The target is a PABC domain-containing protein from leotiomyceta fungi, and the binder is a nanobody, numbered sequentially along its chain.

Target sequence: MLGEAIYPKIQAQQPELAGKITGMLLEMDNAELLSLVDDEAALRAKVDEAINVYDEYMKNKGGEGEAADASKQPKEAGKDSKTEETKS

Starting nanobody: QVQLVESGGGLVQAGGSLRLSCAASGNLAGLNVLGWYRQTPGSQRELVATILMGVPDSAGNTNYVDSVKGRFTISGDNAKNTVYLQMSSLKPEDTAVYYCNLVRLRLGGRPNLEYWGQGTQVTVSS

Predicted structure:
């Protein structure tokens, strides 16, 4: 299994998240995943990408809602046509 | 496909406690963040707490909104794929429908996958 081949390498880099990151990588095309098995630098870069995806998601959940202007509740109808900065 | 089933809601006196559960099933591979949200009629759903599912240090991977810090605790049971929200020192303003949400984070710019439970009513009487 490709997961069994890459898991120990991911675990060496991210012991706590290894199983979850392996699961993220297993959604990739098999050809791309196979290329990571033999390229430890590329694998490390993918693991870093996975951590960044998590960090960015948590940053958006943890920090932004409470900084909103108290005079205006967060609302997206019509106003959020793309559009406001909350999405970027 | 992921299914989320909430339970544990009900009626409780102010100052009381309830524990909500969210049992997840289906394909849970990958990096999944479970969130509890709550909603009162006429309002948008509000985030309450999040937890990264299935990791050994679940306490180090949690987040809470300020209004529930110190009163609510989110935790997980990795063997059961179940996440709990322990609610203590409940106030009438905590009355809402509580929803379980799961977001699977993906690589390569792929869109997140998002799943919602059916909701469970929590009513706190004075």
């Amino acid at each position: 299994m490709l997961g069994e081949a890459i898991y120990p390498k991911i675990q060496a880099q991210q012991p706590e998240l290894a199983g979850k990151i392996t699961g993220m990588l297993l959604e990739m095309d098999n050809a791309e995943l196979l290329s990571l098995v033999d390229d430890e630098a590329a694998l490390r870069a993918k693991v870093d990408e996975a951590i960044n995806v998590y960090d960015e998601y948590m940053k958006n959940k943890g920090g932004e809602g409470e900084a909103a202007d108290a005079s205006k509740q967060p609302k997206e109808a019509g106003k959020d046509s793309k559009t406001e900065e909350t999405k970027s | 496909q992921v299914q989320l089933v909430e339970s544990g809601g009900g009626l409780v006196q102010a100052g009381g406690s309830l524990r909500l559960s969210c049992a997840a099933s289906g394909n849970l591979a990958g990096l999944n963040v479970l969130g509890w949200y709550r909603q009162t009629p006429g309002s948008q759903r509000e985030l309450v707490a999040t937890i990264l599912m299935g990791v050994p240090d679940s306490a180090g991977n949690t987040n809470y909104v300020d209004s529930v810090k110190g009163r609510f605790t989110i935790s997980g049971d990795n063997a059961k794929n179940t996440v709990y929200l322990q609610m203590s020192s409940l106030k009438p303003e905590d009355t809402a429908v509580y929803y379980c949400n799961l977001v699977r984070l993906r690589l390569g710019g792929r869109p997140n996958l998002e799943y919602w439970g059916q909701g469970t009513q929590v009513t706190v009487s004075s």

All structures and effects on binding here are computational judgments of a modelled interface, not measurements.

The nanobody's CDR3 lies against the target's helices. Its Leu105 packs on target Val53, Tyr54 and Tyr57, Leu107 sits among Met24, Leu25, Glu49 and Ala50, and Arg104 and Arg106 form salt bridges with Glu27. CDR1 and CDR2 also touch target Tyr54, while the framework meets Lys61.

Each round swaps binder residues in the reference, the best design so far. The partners named are target residues unless marked otherwise.

## Round 1: positions 54 and 106

Gly54 in CDR2 grazes Lys20, and Arg106 pairs with Glu27. Are Gly54 to Arg and Arg106 to Ser predicted to help or hurt binding?

Result: They hurt badly in the model. The binder shifts, Arg54 finds no steady partner, and Ser106 only brushes Val53. Losing a salt bridge while adding positive charge near Lys20 may explain it.

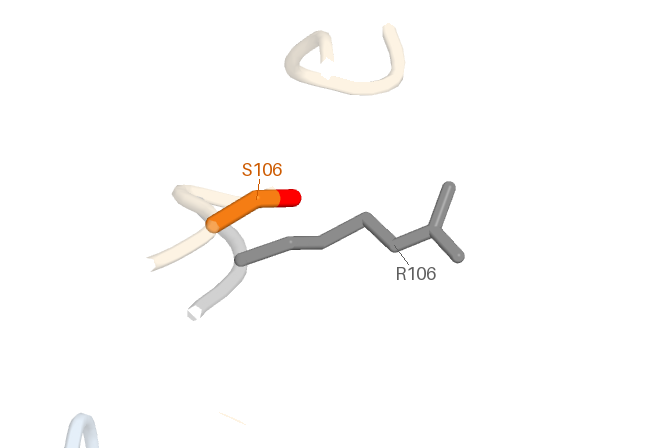
Arg106 to Ser, with the old binder laid onto the new pose and no target residue near enough to draw; close-ups show old side chains gray, new ones orange and target residues blue. Only one of the repeated predictions is pictured each time, with dashes for its possible hydrogen bonds; the description keeps to bonds found in a majority of the models.

## Round 2: positions 30, 105 and 106

Gly30 in CDR1 skims Lys20, Gly23 and Met24, Leu105 packs on Val53, Tyr54 and Tyr57, and Arg106 pairs with Glu27. Are Gly30 to Ile, Leu105 to Phe and Arg106 to Tyr expected to enhance or reduce affinity?

Result: Expected to reduce it sharply. No reliable binding position emerges, so there are no contacts to interpret, though added bulk and lost charge are plausible causes.

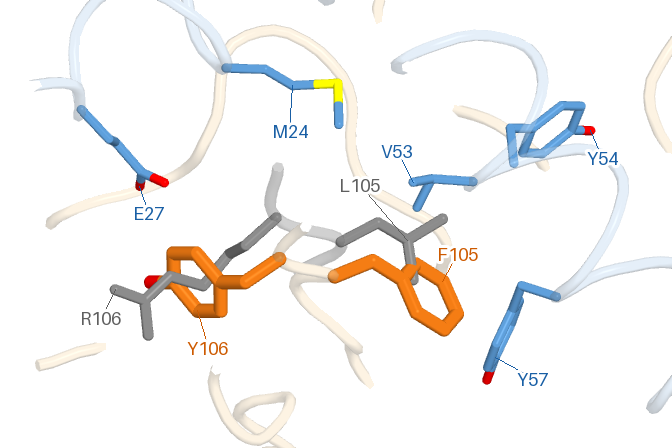
Leu105 to Phe and Arg106 to Tyr, laid onto the earlier pose beside target Glu27, Val53, Tyr54 and Tyr57.

## Round 3: positions 107, 108 and 111

In CDR3, Leu107 touches Met24, Leu25, Glu49 and Ala50, Gly108's backbone hydrogen-bonds to Glu49, and Pro111 has no steady partner. Would Leu107 to Ile, Gly108 to Asn and Pro111 to Glu make a stronger or weaker candidate?

Result: Stronger, by prediction, and all three enter the reference. In a shifted pose, Ile107 meets Lys46, Glu49 and Ala50, while Glu111 makes only glancing contact. Asn108 keeps the backbone bond, packs on Met28 and hydrogen-bonds to Glu32 and Lys46. An amide can both donate and accept hydrogen bonds, which probably suits this acid and base.

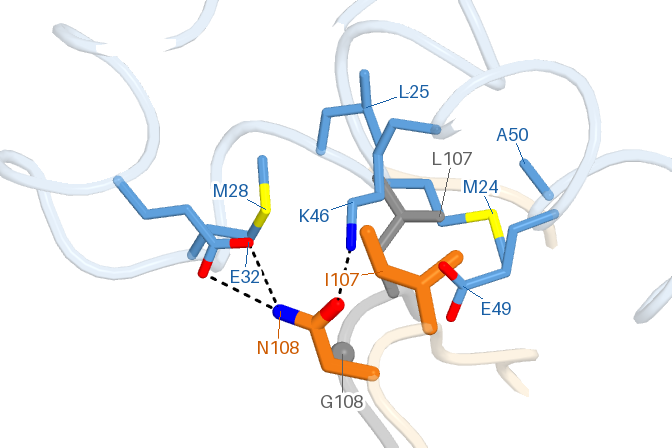
Leu107 to Ile and Gly108 to Asn, with target Met28, Glu32, Lys46 and Glu49.

## Round 4: positions 105 and 106

Leu105 rests on Val53, Tyr54 and Tyr57, and Arg106 pairs with Glu27. What do Leu105 to Tyr and Arg106 to Lys do to predicted affinity?

Result: They lower it greatly, leaving no dependable pose. Lysine keeps the charge, so charge alone cannot rescue this pair. A ring at 105 may fit poorly, or arginine's shape may matter.

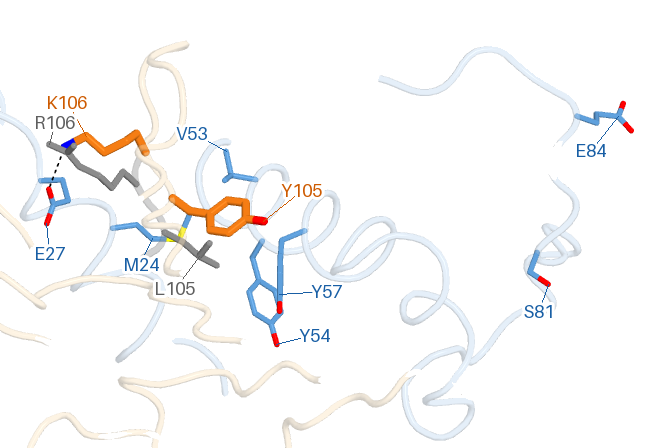
Leu105 to Tyr and Arg106 to Lys, with target Glu27, Val53, Tyr54 and Tyr57.

## Round 5: positions 53, 103 and 107

Met53 in CDR2 grazes Lys20. In CDR3, Val103 packs on Tyr57, and Ile107 on Lys46, Glu49 and Ala50. Do Met53 to Asp, Val103 to Asn and Ile107 to Met help or hurt modelled binding?

Result: They are predicted to hurt. Asp53 forms a salt bridge with Lys20, and Met107 reaches Met24 and Leu25 but leaves Lys46. Polar Asn103 loses Tyr57, and the shift separates binder Tyr37 and Leu47 from Lys61. These losses apparently outweigh the new bridge.

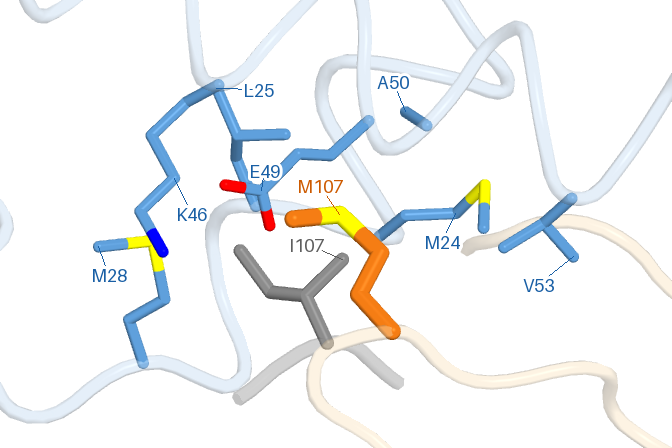
Ile107 to Met, with target Met24, Leu25, Lys46, Glu49 and Ala50.

## Round 6: positions 30 and 57

Gly30's backbone now hydrogen-bonds to Lys20, while Asp57 in CDR2 has no steady partner. Should Gly30 to Ser and Asp57 to Asn enhance or reduce computed affinity?

Result: Expected to enhance it, and both are carried forward. Ser30 skims Lys20 and Met24, and binder Leu28 takes over the backbone bond to Lys20. Asn57 brushes Glu16, which lay close to Asp57 in the starting design, so removing a like charge may help.

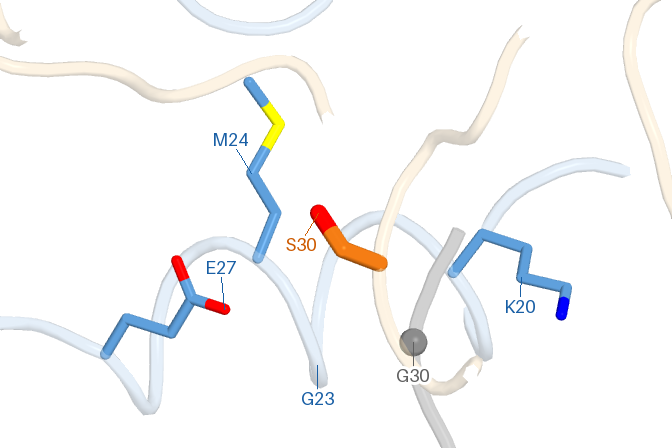
Gly30 to Ser, with target Lys20, Gly23, Met24 and Glu27.

## Round 7: positions 31, 108 and 114

Leu31 in CDR1 packs on Lys20 and Met24, Asn108 bonds to Glu32, Lys46 and Glu49, and Glu114 in CDR3 grazes Lys79 and Asp80. Is the candidate stronger or weaker with Leu31 to Ile, Asn108 to Gly and Glu114 to Asp?

Result: Much weaker, the model suggests. Ile31 keeps both partners, Asp114 has no steady one, and Gly108 retains only the backbone bond to Glu49. The missing amide is a likely cause, although binder Val33 also slips off Met58.

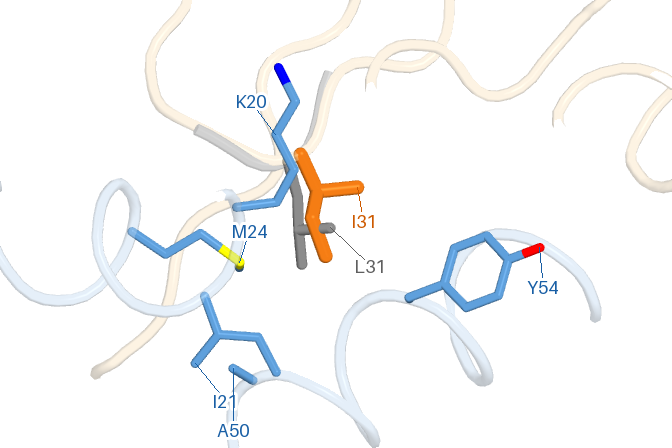
Leu31 to Ile, with target Lys20, Met24 and Tyr54.

## Round 8: positions 104, 107 and 114

Arg104 pairs with Glu27, and Glu114 skims Lys79 and Asp80. Ile107 now fills a site formed by Met24, Leu25, Met28, Lys46, Glu49 and Ala50. How do Arg104 to Lys, Ile107 to Leu and Glu114 to Asp affect affinity?

Result: They lower predicted affinity. Lys104 keeps the salt bridge, but Leu107 misses Met28, Asp114 loses touch, and binder Arg110 drops its hydrogen bond to Glu27's backbone. Even conservative swaps seem able to loosen this loop's fit.

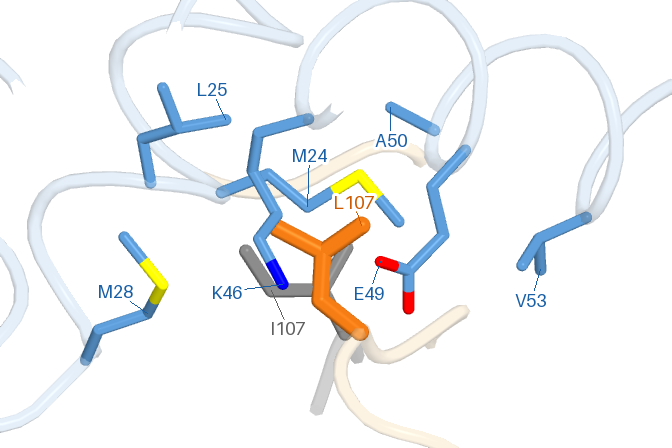
Ile107 to Leu, with target Met24, Leu25, Met28 and Lys46.

## Round 9: positions 30 and 106

Ser30 lightly touches Lys20 and Met24, and in this reference Arg106 only brushes Met24, Glu27 and Val53. Do Ser30 to Tyr and Arg106 to Trp help or hurt?

Result: They hurt predicted binding severely. Both rings pack on Glu27, and Tyr30 also hydrogen-bonds to it and touches Gly23. Binder Arg104 loses its bridge to Glu27 and binder Tyr37 its bond to Lys61, so the rings may crowd out better interactions.

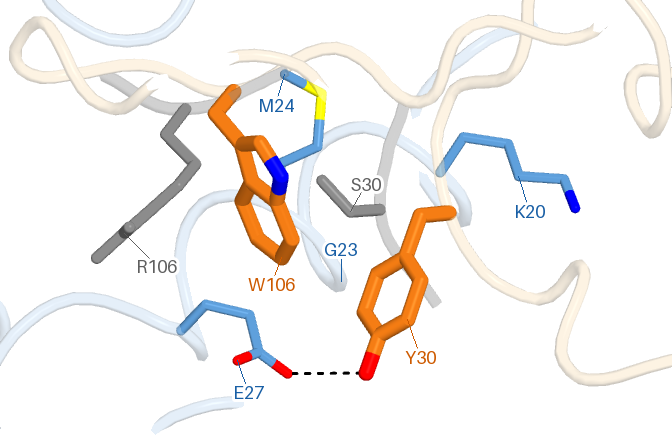
Ser30 to Tyr and Arg106 to Trp, with target Gly23 and Glu27.

## Round 10: positions 104, 107 and 110

Arg104 pairs with Glu27, Arg110 bonds to its backbone, and Ile107 fills the site around Met24 and Ala50. Are Arg104 to His, Ile107 to Phe and Arg110 to Trp expected to enhance or reduce affinity?

Result: Expected to reduce it greatly, with no credible pose. Removing two positive partners of Glu27 could be responsible, as could forcing a ring into isoleucine's space.

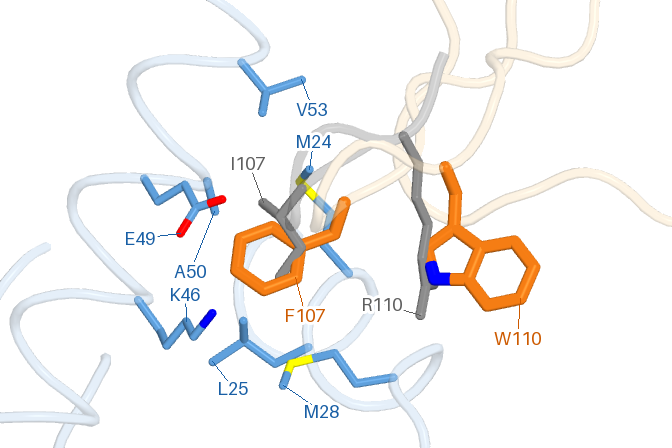
Ile107 to Phe and Arg110 to Trp, with target Met24, Leu25, Met28 and Ala50.

## Round 11: positions 50, 52 and 108

In CDR2, Thr50 grazes Met58 and Leu52 packs on Tyr54. Asn108 bonds to Glu32, Lys46 and Glu49. Would Thr50 to Pro, Leu52 to Met and Asn108 to Phe give a stronger or weaker candidate?

Result: Far weaker, as computed. Pro50 meets Lys61 and Met52 stays on Tyr54. Phe108 packs on Met28 and Lys46 and keeps the backbone bond, but cannot replace the amide's hydrogen bonds. Proline may also strain its strand, and binder Val33 loses Tyr54.

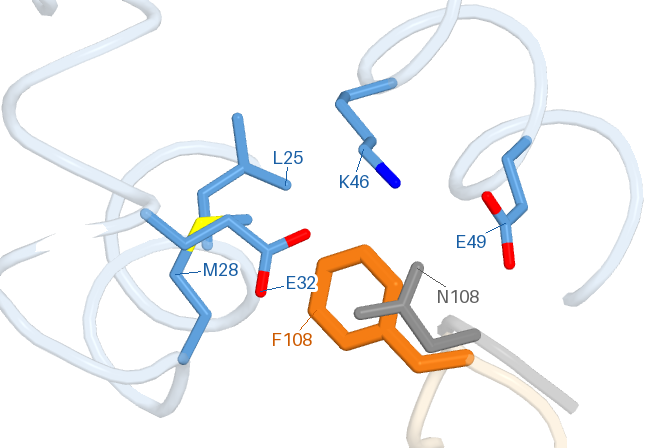
Asn108 to Phe, with target Met28, Glu32, Lys46 and Glu49.

## Round 12: positions 31 and 105

Leu31 lies on Lys20 and Met24, and Leu105 on Val53, Tyr54 and Tyr57. What do Leu31 to Met and Leu105 to Ile do to affinity?

Result: They lower it in the prediction. Both keep their partners, and Met31 adds Tyr54, so local contacts do not explain the drop. The shift does pull binder Val55 off Leu17 and binder Pro56 off Glu16.

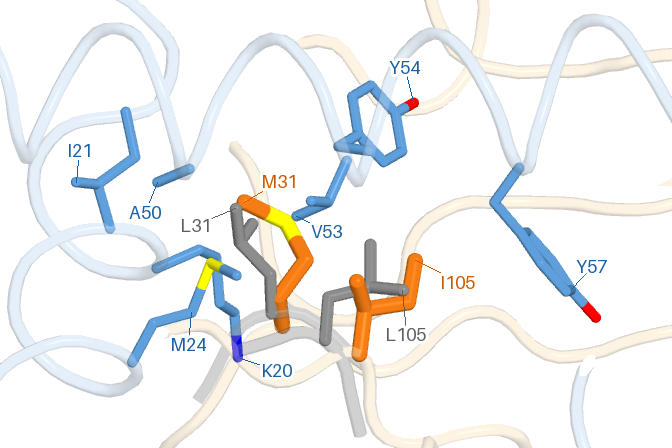
Leu105 to Ile and Leu31 to Met, with target Lys20, Met24, Val53, Tyr54 and Tyr57.

## Round 13: positions 31, 107 and 111

Leu31 touches Lys20 and Met24, Ile107 fills its site around Ala50, and Glu111 has no steady partner. Do Leu31 to Val, Ile107 to Phe and Glu111 to Tyr help or hurt binding?

Result: They hurt greatly in the model, which finds no reliable pose. Phe107 is shared with round 10, suggesting that it is too bulky, though it is never tested alone.

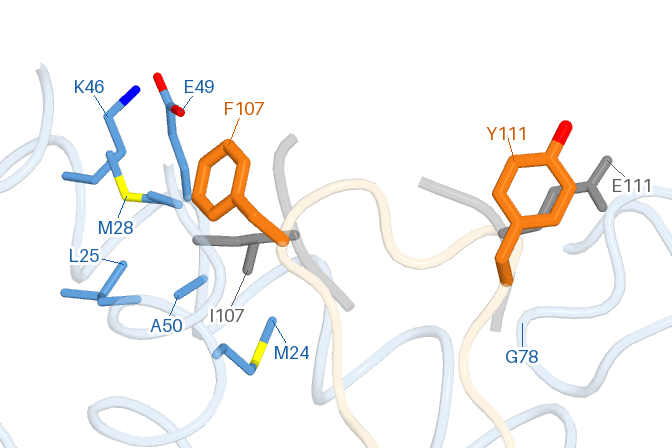
Ile107 to Phe and Glu111 to Tyr, with target Met24, Met28, Ala50 and Gly78.

## Round 14: positions 107, 108 and 111

Ile107's partners include Met28 and Lys46, Asn108 bonds to Glu32, Lys46 and Glu49, and Glu111 remains unpaired. Are Ile107 to Leu, Asn108 to Gly and Glu111 to Pro expected to enhance or reduce affinity?

Result: Expected to reduce it. Leu107 loses Met28 and Lys46, Gly108 keeps only its backbone bond, and Pro111 finds no partner. Undoing round 3 supports those swaps as a set, probably through the contacts at 107 and 108.

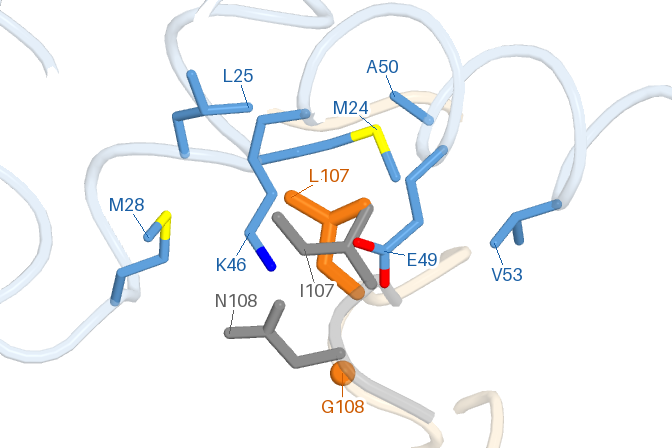
Ile107 to Leu and Asn108 to Gly, with target Met28, Lys46 and Glu49.

## Round 15: positions 52 and 56

In CDR2, Leu52 packs on Tyr54 and Pro56 on Glu16. Would Leu52 to Phe and Pro56 to Ala make a stronger or weaker candidate?

Result: Much weaker, by prediction. Phe52 touches Lys20 as well as Tyr54, while Ala56 loses contact. Binder Leu28 and Leu31 let go of Lys20, and binder Val33 of Tyr54, suggesting that the ring displaces its neighbours.

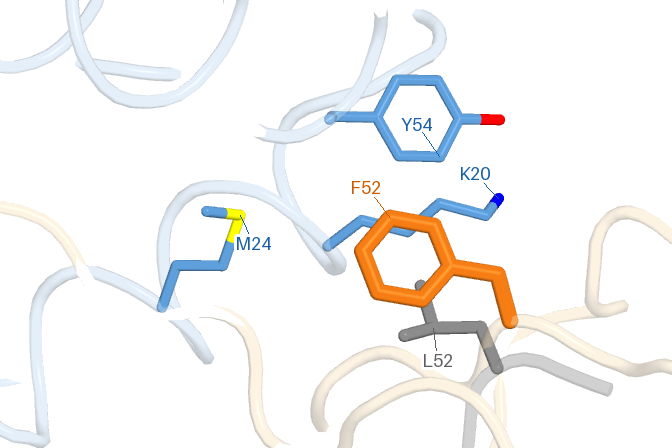
Leu52 to Phe, with the old binder laid onto the new pose, beside target Lys20, Met24 and Tyr54.

## Round 16: positions 30, 31 and 52

Ser30 skims Lys20 and Met24, Leu31 packs on both, and Leu52 rests on Tyr54. What do Ser30 to Gly, Leu31 to Ile and Leu52 to Gly do to affinity?

Result: They raise predicted affinity, and all three are kept. Gly30 and Gly52 make only light contact, but Ile31 and binder Val55 gain Tyr54. Binder Asn63 reaches Lys61 and bonds to Met58's backbone. Removing the side chain at 52 may let its neighbours settle closer, which would explain why Ile31 reaches Tyr54 here but not in round 7.

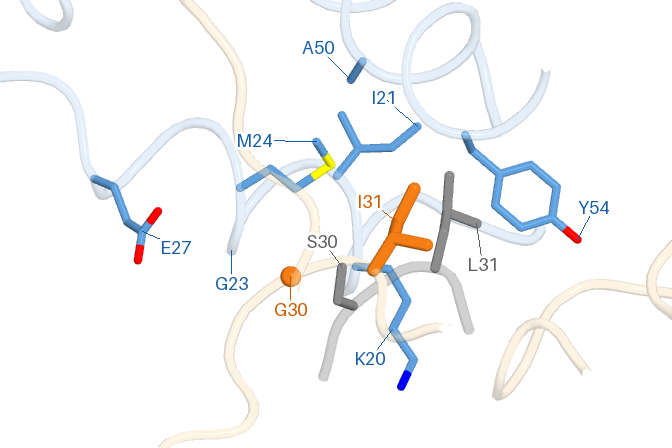
Leu31 to Ile and Ser30 to Gly, with target Lys20, Gly23, Met24 and Tyr54.

## The resulting design

Round 16 gives the best design overall, predicted to bind far better than the start, with a confidently modelled interface. It carries Leu31 to Ile, Leu52 to Gly, Asp57 to Asn, Leu107 to Ile, Gly108 to Asn and Pro111 to Glu.

Final nanobody: QVQLVESGGGLVQAGGSLRLSCAASGNLAGINVLGWYRQTPGSQRELVATIGMGVPNSAGNTNYVDSVKGRFTISGDNAKNTVYLQMSSLKPEDTAVYYCNLVRLRINGRENLEYWGQGTQVTVSS

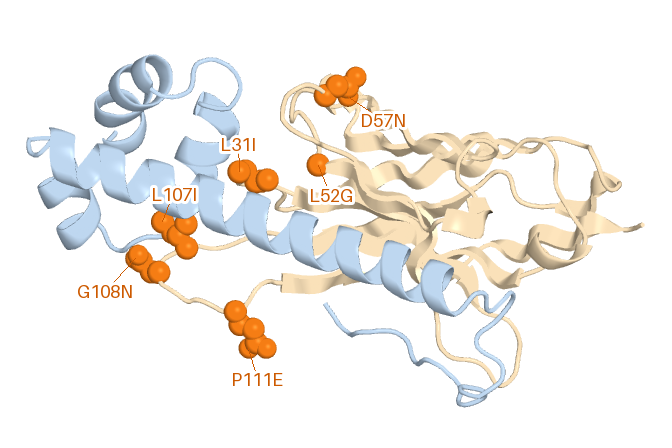
The final complex, target pale blue and binder pale orange, with side chains that differ from the start as orange spheres.

## What the target wants

Because swaps always come in groups, individual preferences are inferences. The predictions favor a CDR3 with aliphatic side chains on the target's helices: Val103 and Leu105 against the Tyr57 patch, and Ile107 among Met24, Leu25, Met28 and Ala50. They favor an amide at 108 for target Glu32 and Lys46, and arginines at 104, 106 and 110 around target Glu27.

Elsewhere, they favor a small residue at 30, glycine at 52 together with Ile31, and neutral Asn57 near target Glu16. Binder Val33 and Val55 cover target Tyr54, Pro56 meets Glu16 and Leu17, and framework Tyr37, Leu47 and Asn63 hold Lys61.

The predictions argue against aromatic rings at 30, 52 and 105 through 108, against replacing the CDR3 arginines, and against gaining one contact at the cost of neighbouring ones.